The target is the delta/epsilon subunit of an H+-transporting two-sector ATPase from the Microgenomates group. Its binding site is a largely hydrophobic stretch of beta strands, bordered by loops that carry polar and charged groups.

Target sequence: MANLISVVVRDRKGVVWEGQATAVTGRNVVGTFDVLPEHSNFISIISKKLIVKTADKKNREFNVESGIMQVRENKVMIYLGVK

Starting nanobody (VHH) sequence: QVQLQESGGGVVGPGGSLRLACAFSGRTIRVITSAWFRQTPGEERDFVAAILWSSGFTSYGDFVEGRFTITRDNAKNTVNLQMNFLKPEDTADYYCAAGIRARGEKADVYWGQGTQVTVSS

Structure prediction before any mutation:
């Protein structure tokens, strides 16, 4: 079984999208970064674009004015609707 | 061991103010990002505010509407949330969270125990 990341994208109203991914690409004040399976835990403020490479080999893109990414074990929580 | 301790919660009337504080303790630590979340019973935690420790860059949930201000104090290893113009819908348990690297350990995410804010007349 391939290593996958459980991704939840939500805003104040609830879950916008959730699914499994092989990678998540975010952008913070330092630049673009990738989250892969077995990554370190962290919290980051993200902006501009969030890219989720889903298990079915499609890229899903979310426009992010400002957001919060929380990475814990193999779960990535994205909070949209952030200023 | 890294520990986060919230304080400053309480009961206020609508339009009132409270200042929450979160103290980081333990051996030598480096805070990377700190945040406040809130939670009402039976619901998932919701994002309130975050601050990047190195630059002071901040972000807020859209419901904040300019009423709250997150700040950090490097000397005291604390993060604070100034809450003004409080509304009944701000009633919740408020939790401090942080991405922290402790000496000799990998970076991790730590949570406090929470402090209750109640807004009622």
């Amino acid at each position: 079984m391939a290593n996958l990341i459980s991704v939840v994208v939500r805003d104040r109203k609830g879950v916008v999208w959730e699914g499994q991914a092989t990678a998540v690409t975010g952008r913070n004040v330092v630049g673009t970064f990738d989250v892969l399976p077995e990554h370190s835990n962290f919290i980051s403020i993200i902006s501009k674009k969030l890219i989720v490479k889903t298990a079915d080999k499609k890229n899903r893109e979310f426009n992010v004015e400002s957001g919060i990414m929380q990475v814990r074990e193999n779960k990535v929580m994205i909070y949209l609707g952030v200023k | 061991q890294v520990q986060l301790q919230e304080s400053g919660g309480g009961v206020v009337g609508p339009g009132g103010s409270l200042r929450l504080a979160c103290a980081f303790s333990g051996r030598t630590i480096r805070v990377i990002t700190s945040a406040w979340f809130r939670q009402t019973p039976g619901e998932e935690r919701d994002f309130v505010a975050a601050i990047l420790w190195s630059s002071g860059f901040t972000s807020y949930g859209d419901f904040v509407e300019g009423r709250f201000t997150i700040t950090r104090d490097n000397a005291k290893n604390t993060v604070n949330l100034q809450m003004n113009f409080l509304k009944p819908e701000d009633t919740a348990d408020y939790y401090c969270a942080a991405g922290i690297r402790a000496r000799g350990e990998k970076a991790d995410v730590y949570w406090g125990q929470g402090t209750q804010v109640t807004v009622s007349s």

Numbering runs sequentially along each chain, not by an antibody scheme. The target's strands present Phe42, Ile43, Ile45, Ile68 and Tyr79, and its loops add Arg12, Val29, Asn41, Ser66 and the tail ending in Lys83. The nanobody meets this surface with its CDR loops and part of its framework, and it serves as the first working design. Every structure and outcome here comes from computation, with nothing measured at the bench.

The first mutant, T33L, is a poorer predicted binder. In CDR1, Thr33 rests against the target's Ile43 and hydrogen-bonds to its backbone. With leucine there, the nanobody cannot be placed reliably on the target. Leucine is larger and has no hydroxyl, so crowding or the missing hydrogen bond may be responsible.

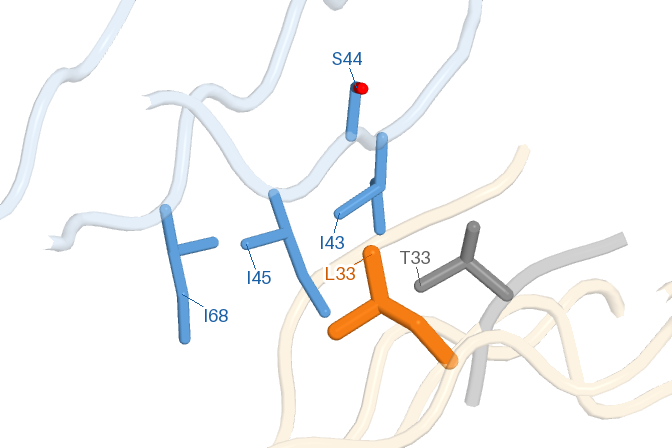
T33L, with the old side chain in gray, the new one in orange and target residues Ile43, Ser44, Ile45 and Ile68 in blue. Only one of the repeated predictions is pictured each time, with dashes for its possible hydrogen bonds; the text counts only contacts that most of the models share.

Combining A50L with S59G also gives a poorer predicted binder. Both original CDR2 residues lie against the target's Ile45, and Ser59 hydrogen-bonds to target Ser66 and the Lys83 backbone. The mutant's placement is uncertain. Glycine cannot make those side-chain bonds, and leucine may overfill the space that alanine occupies.

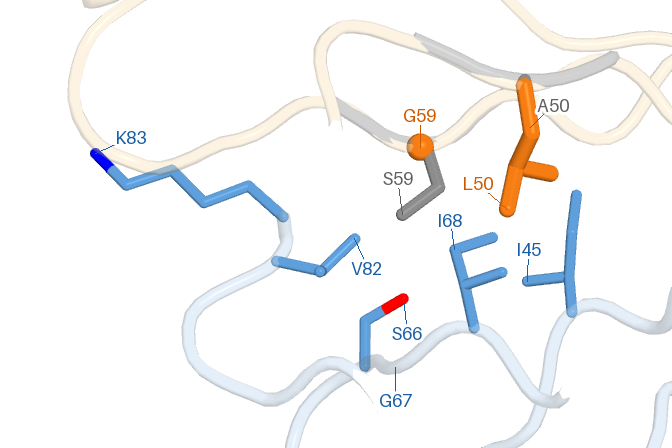
A50L and S59G beside target Ile45, Ser66, Ile68 and Lys83.

The F57H and V109A mutant is a poorer predicted binder too. Phe57 in CDR2 covers target Ile45, while Val109 in CDR3 nestles against target Asn41, Phe42 and Ile43. No dependable complex emerges, perhaps because the pair removes hydrophobic surface from separate parts of the interface at once.

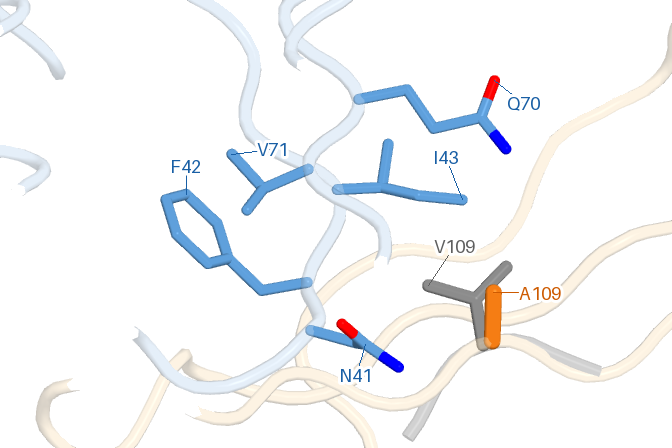
V109A with the target's Asn41, Phe42 and Ile43.

With S59N and D108S, the nanobody is a poorer predicted binder. Ser59 normally bonds to target Ser66 and Lys83, and Asp108 in CDR3 to target Asn41. Both replacements are polar, yet the mutant finds no clear position. Hydrogen bonds depend on distance and angle, so a changed reach could be enough to break them.

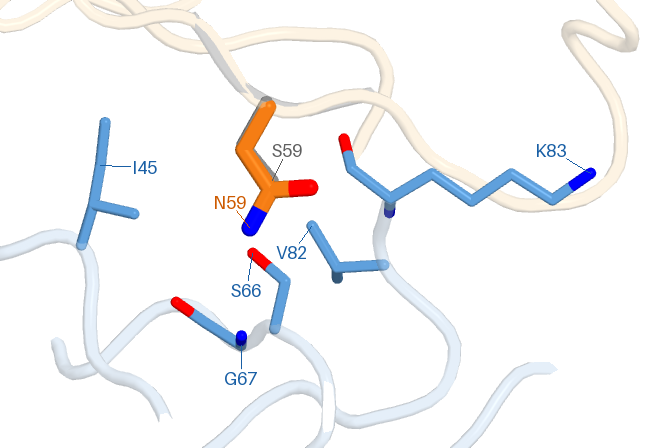
S59N near target Ile45, Ser66 and Lys83.

A107T together with D108Y yields a poorer predicted binder. In CDR3, Ala107 only grazes the target's Asn41, the hydrogen-bond partner of Asp108. Both substitutions add bulk at this polar edge, which may be hard to accommodate, though the modelled complex is too uncertain to show a clash.

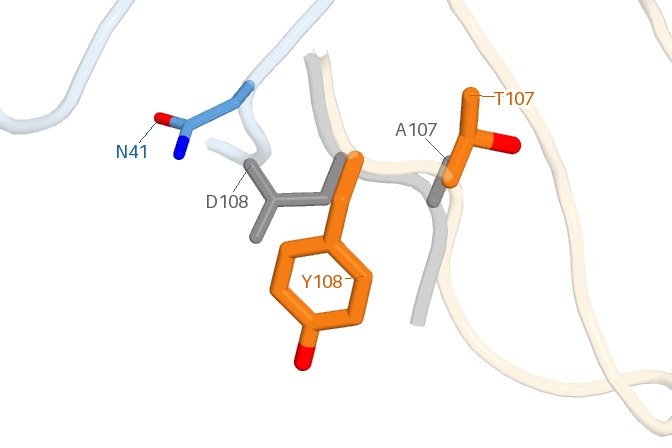
A107T and D108Y next to the target's Asn41.

The single substitution G99W makes a better predicted binder. Gly99 in CDR3 hardly reaches target Ile43, whereas tryptophan lies against both Phe42 and Ile43, plausibly covering hydrophobic surface that glycine leaves open.

Contacts shift elsewhere as well. The binder's Ser59 gains a hydrogen bond to the target's Gly67 backbone, and its Tyr60 switches backbone partners from target Lys83 to Val82. Framework Phe47 loses contact with Val82, and framework Asp62 loses its backbone bond to target Gly81. G99W is carried into the working design.

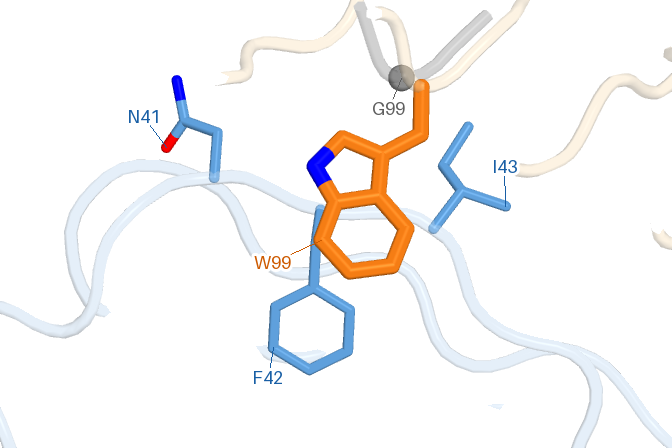
G99W alongside target Asn41, Phe42 and Ile43.

On this background, S59Q with V109L is a far poorer predicted binder. Ser59 now touches target Ile45 while bonding to Ser66 and Gly67, and Val109 still sits against target Asn41, Phe42 and Ile43. Each substitution keeps the general chemistry but lengthens the side chain. The lack of a convincing complex suggests that at least one position is sensitive to shape.

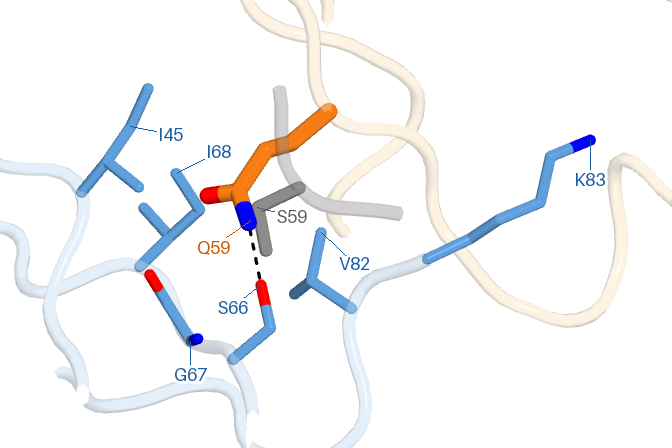
S59Q among target Ile45, Ser66, Gly67 and Val82.

A50P and V109P together produce a much poorer predicted binder. Ala50 contacts target Ile45 and Val109 the patch around target Phe42, but the mutant has no trustworthy placement. Proline restricts the backbone and removes its amide hydrogen, so either substitution could distort the nanobody's binding surface.

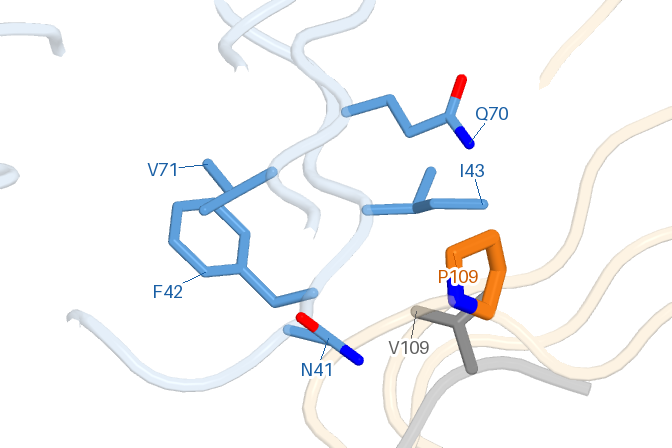
V109P shown with Asn41, Phe42 and Ile43 of the target.

The mutant carrying T33D and V109T is a far poorer predicted binder. Thr33 and Val109 both lean on the target's Ile43. Aspartate would bring a charge to that nonpolar side chain, and threonine would swap one of valine's methyl groups for a hydroxyl. The cost of burying polar groups may explain why no reliable complex forms in the model.

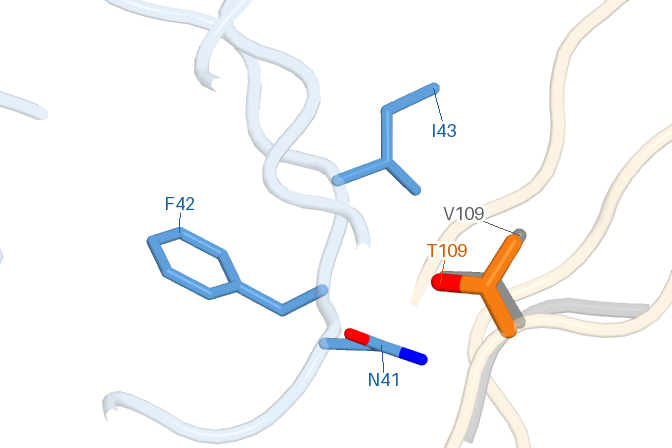
V109T facing target Asn41, Phe42 and Ile43.

I32P alone makes a much poorer predicted binder. Ile32 in CDR1 has no persistent contact with the target, so contacts do not explain why the mutant's placement becomes uncertain. Proline might act indirectly, reshaping the loop that presents the neighboring Thr33.

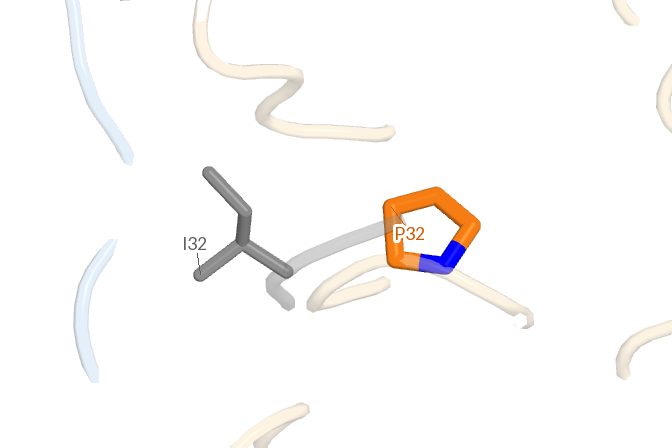
I32P in the nanobody, with no target residue near enough to be drawn.

Pairing F57N with V109A gives a far poorer predicted binder. In the working design, Phe57 lies against target Val29, and Val109 against the stretch from Asn41 to Ile43. The mutant settles into no clear arrangement. Lost nonpolar contact is a likely cause, although neither mutant containing V109A separates its effect from the change at position 57.

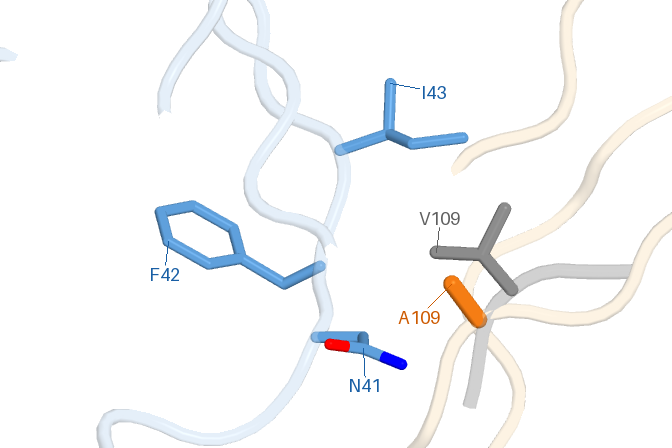
V109A and the target segment from Asn41 to Ile43.

T33I plus S59G is likewise a much poorer predicted binder. Isoleucine could in principle preserve Thr33's contact with target Ile43, but it needs more room. Glycine removes the side chain with which Ser59 engages target Ile45, Ser66 and Gly67. Without a credible model of the complex, either change could be at fault.

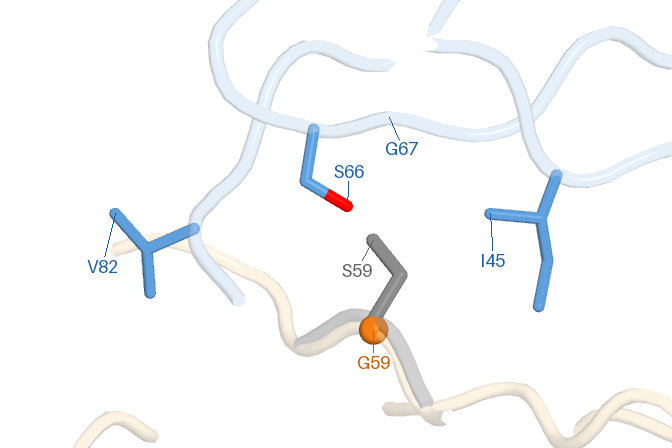
S59G near Ile45, Ser66, Gly67 and Val82 of the target.

Introducing S59L and V109F leaves a far poorer predicted binder. Leucine cannot reproduce Ser59's hydrogen bonds to target Ser66 and Gly67, and phenylalanine may be too large for Val109's place beside target Phe42 and Ile43. The binding orientation is unresolved, a reminder that extra hydrophobic bulk need not suit a hydrophobic site.

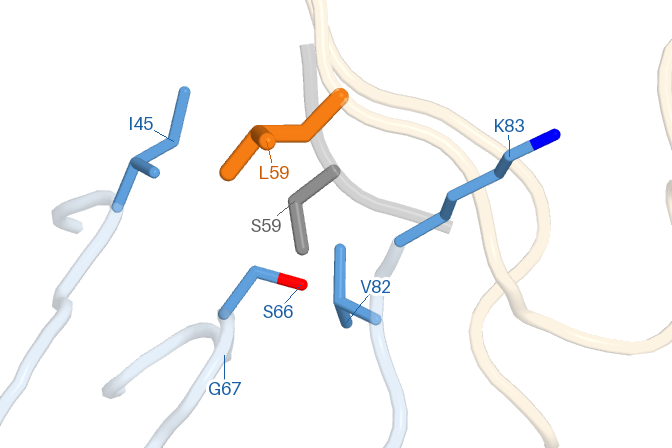
S59L with target Ile45, Ser66, Gly67 and Lys83.

The L52F and S59K mutant is a poorer predicted binder. In CDR2, Leu52 touches target Val29, whereas Phe52 meets Ile45. Lys59 retains serine's contact with Ile45 and its bond to Ser66, and extends along target Val82 and Lys83, but it lacks the bond to the Gly67 backbone.

Nearby, the binder's Ala50 leaves Ile45, its Phe57 leaves Val29, and its Tyr60 loses the backbone bond to Val82. In the framework, Phe47 regains Val82 and Glu44 forms a salt bridge with target Lys75, while Arg45 comes close to the like-charged target Arg72. The new contacts apparently fail to offset the losses and possible repulsion, and the working design still carries only G99W.

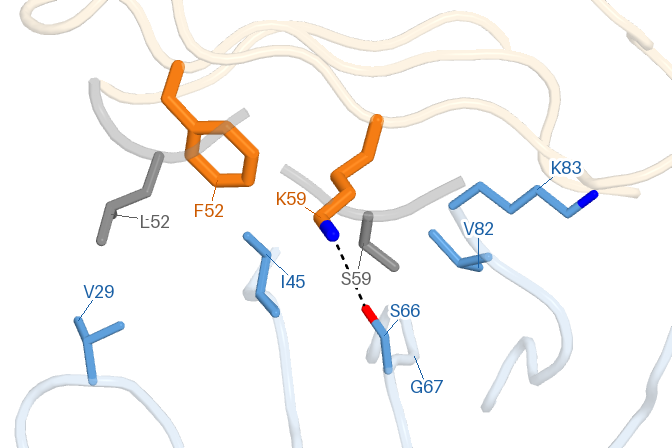
L52F and S59K with target Val29, Ile45, Ser66, Val82 and Lys83.

F57M combined with T58K is a better predicted binder. Where Phe57 touches target Val29, Met57 lies against Ile45, and its flexible, nonpolar chain may fit that branched residue well. Position 58 only skims target Ile45, Ser66 and Lys83, whether it holds threonine or lysine. The visible change is thus at position 57, but neither substitution is tested alone. Both join the working design.

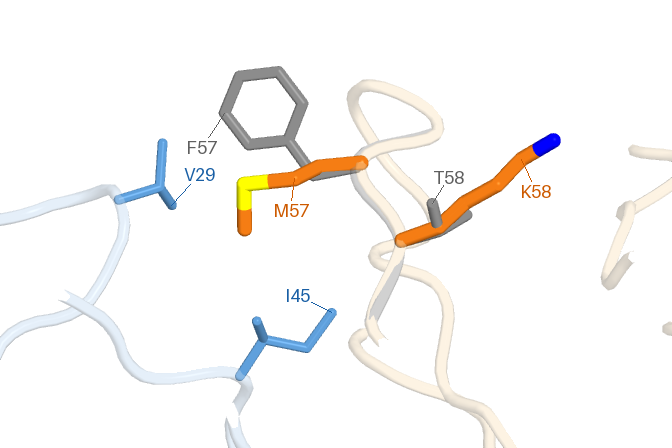
F57M and T58K beside the target's Val29 and Ile45.

With L52F and W99V, the result is a far poorer predicted binder. Leu52 contacts target Val29, and Trp99 covers target Phe42 and Ile43, but the mutant cannot be positioned with any certainty. A ring at position 52 may disturb CDR2, and a beta-branched valine may fit poorly at position 99. Both mutants containing L52F fall behind, though each carries another substitution.

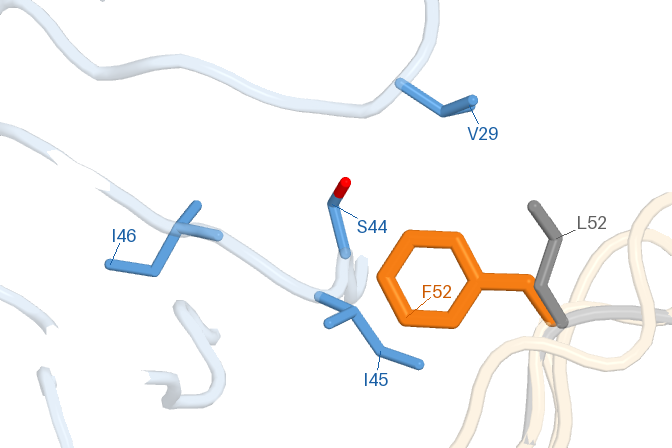
L52F near target Val29, Ser44, Ile45 and Ile46.

At the same positions, L52D and W99N give a better predicted binder. Asp52 keeps leucine's contact with target Val29, and Asn99 stays against target Phe42 while giving up Ile43. In the framework, Phe37 gains contact with target Ile68, and Glu65 loses a salt bridge to target Arg12.

These contacts do not readily explain the gain, since polar residues now adjoin hydrophobic ones. Smaller side chains may let the nanobody seat itself a little differently. In this combination, at least, position 99 does not need an aromatic ring. The working design takes up both substitutions.

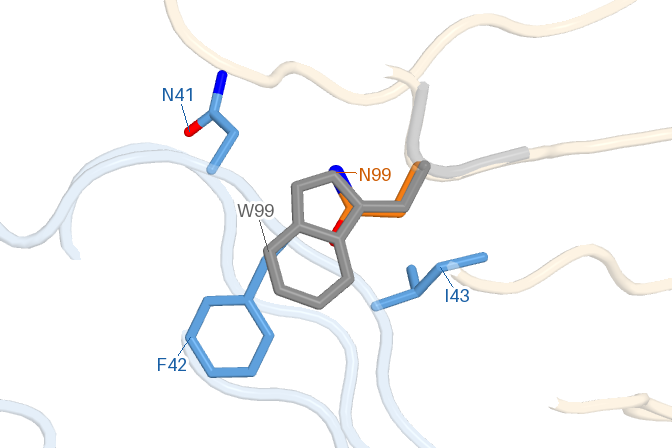
W99N with Asn41, Phe42 and Ile43 of the target.

A35G with S59G makes a much poorer predicted binder. Ala35 in CDR1 lightly brushes target Ile43 and Ile68, and Gly35 has no lasting contact. Gly59 loses serine's hydrogen bonds to target Ser66 and Gly67, keeping only glancing contact with Ile45, Val82 and Lys83.

The framework shifts too. Its Phe37 leaves target Ile68, its Asp46 loses a salt bridge to target Arg10, and its Tyr60 moves its backbone bond from Val82 back to Lys83. Binder Phe47 picks up Val82, and binder Arg45 gains a backbone hydrogen bond to target Tyr79. Losing the serine hydroxyl plausibly loosens the interface, though A35G may contribute. Neither substitution is kept.

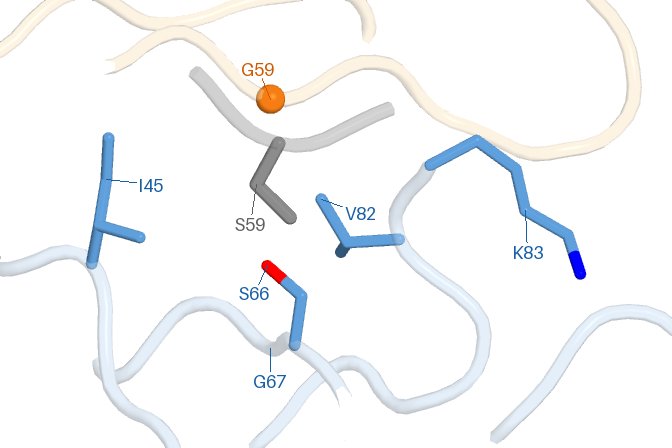
S59G amid target Ile45, Ser66, Gly67, Val82 and Lys83.

The best design overall differs from the start by L52D, F57M, T58K and G99N, and it is a far better predicted binder, with a confidently modelled interface.

Final sequence: QVQLQESGGGVVGPGGSLRLACAFSGRTIRVITSAWFRQTPGEERDFVAAIDWSSGMKSYGDFVEGRFTITRDNAKNTVNLQMNFLKPEDTADYYCAANIRARGEKADVYWGQGTQVTVSS

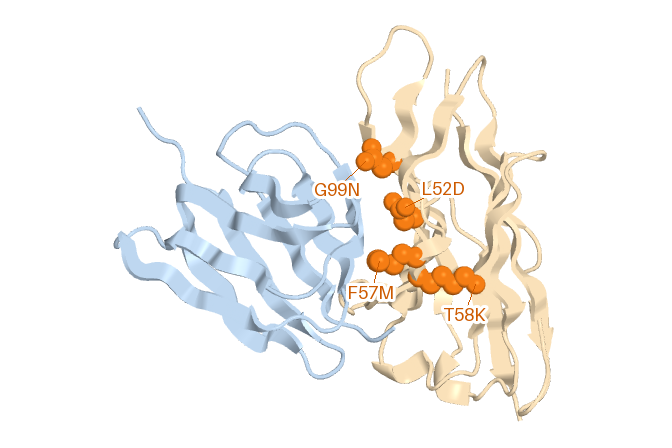
The whole final complex, with the target in pale blue, the nanobody in pale orange and the side chains that differ from the start as orange spheres.

Against this target, the predictions favor compact side chains over the central strands: binder Thr33 on Ile43, Ala50 on Ile45, and Val109 against Asn41, Phe42 and Ile43. They also favor a small hydroxyl-bearing residue at binder position 59, bonding to target Ser66 and Gly67. Every mutant that replaces Ser59 or Val109 fares worse, although always with a second substitution present.

Around that center, the favored design uses framework aromatics, Phe37 and Phe47, to cover target Ile68 and Tyr79. Its acidic Asp46 and Asp62 pair with target Arg10 and Arg12, its Asp108 bonds to target Asn41, and its Tyr60 backbone holds the target's tail. The room for predicted improvement lies in CDR2 and CDR3: a flexible Met57 spanning target Val29 and Ile45, accompanied by Lys58, and a side chain at position 99 that reaches target Phe42, either tryptophan or, better, asparagine together with Asp52. The predictions argue against prolines at binder positions 32, 50 or 109, against extra bulk or charge at the compact central positions, and against giving up the hydrogen bonds of Ser59.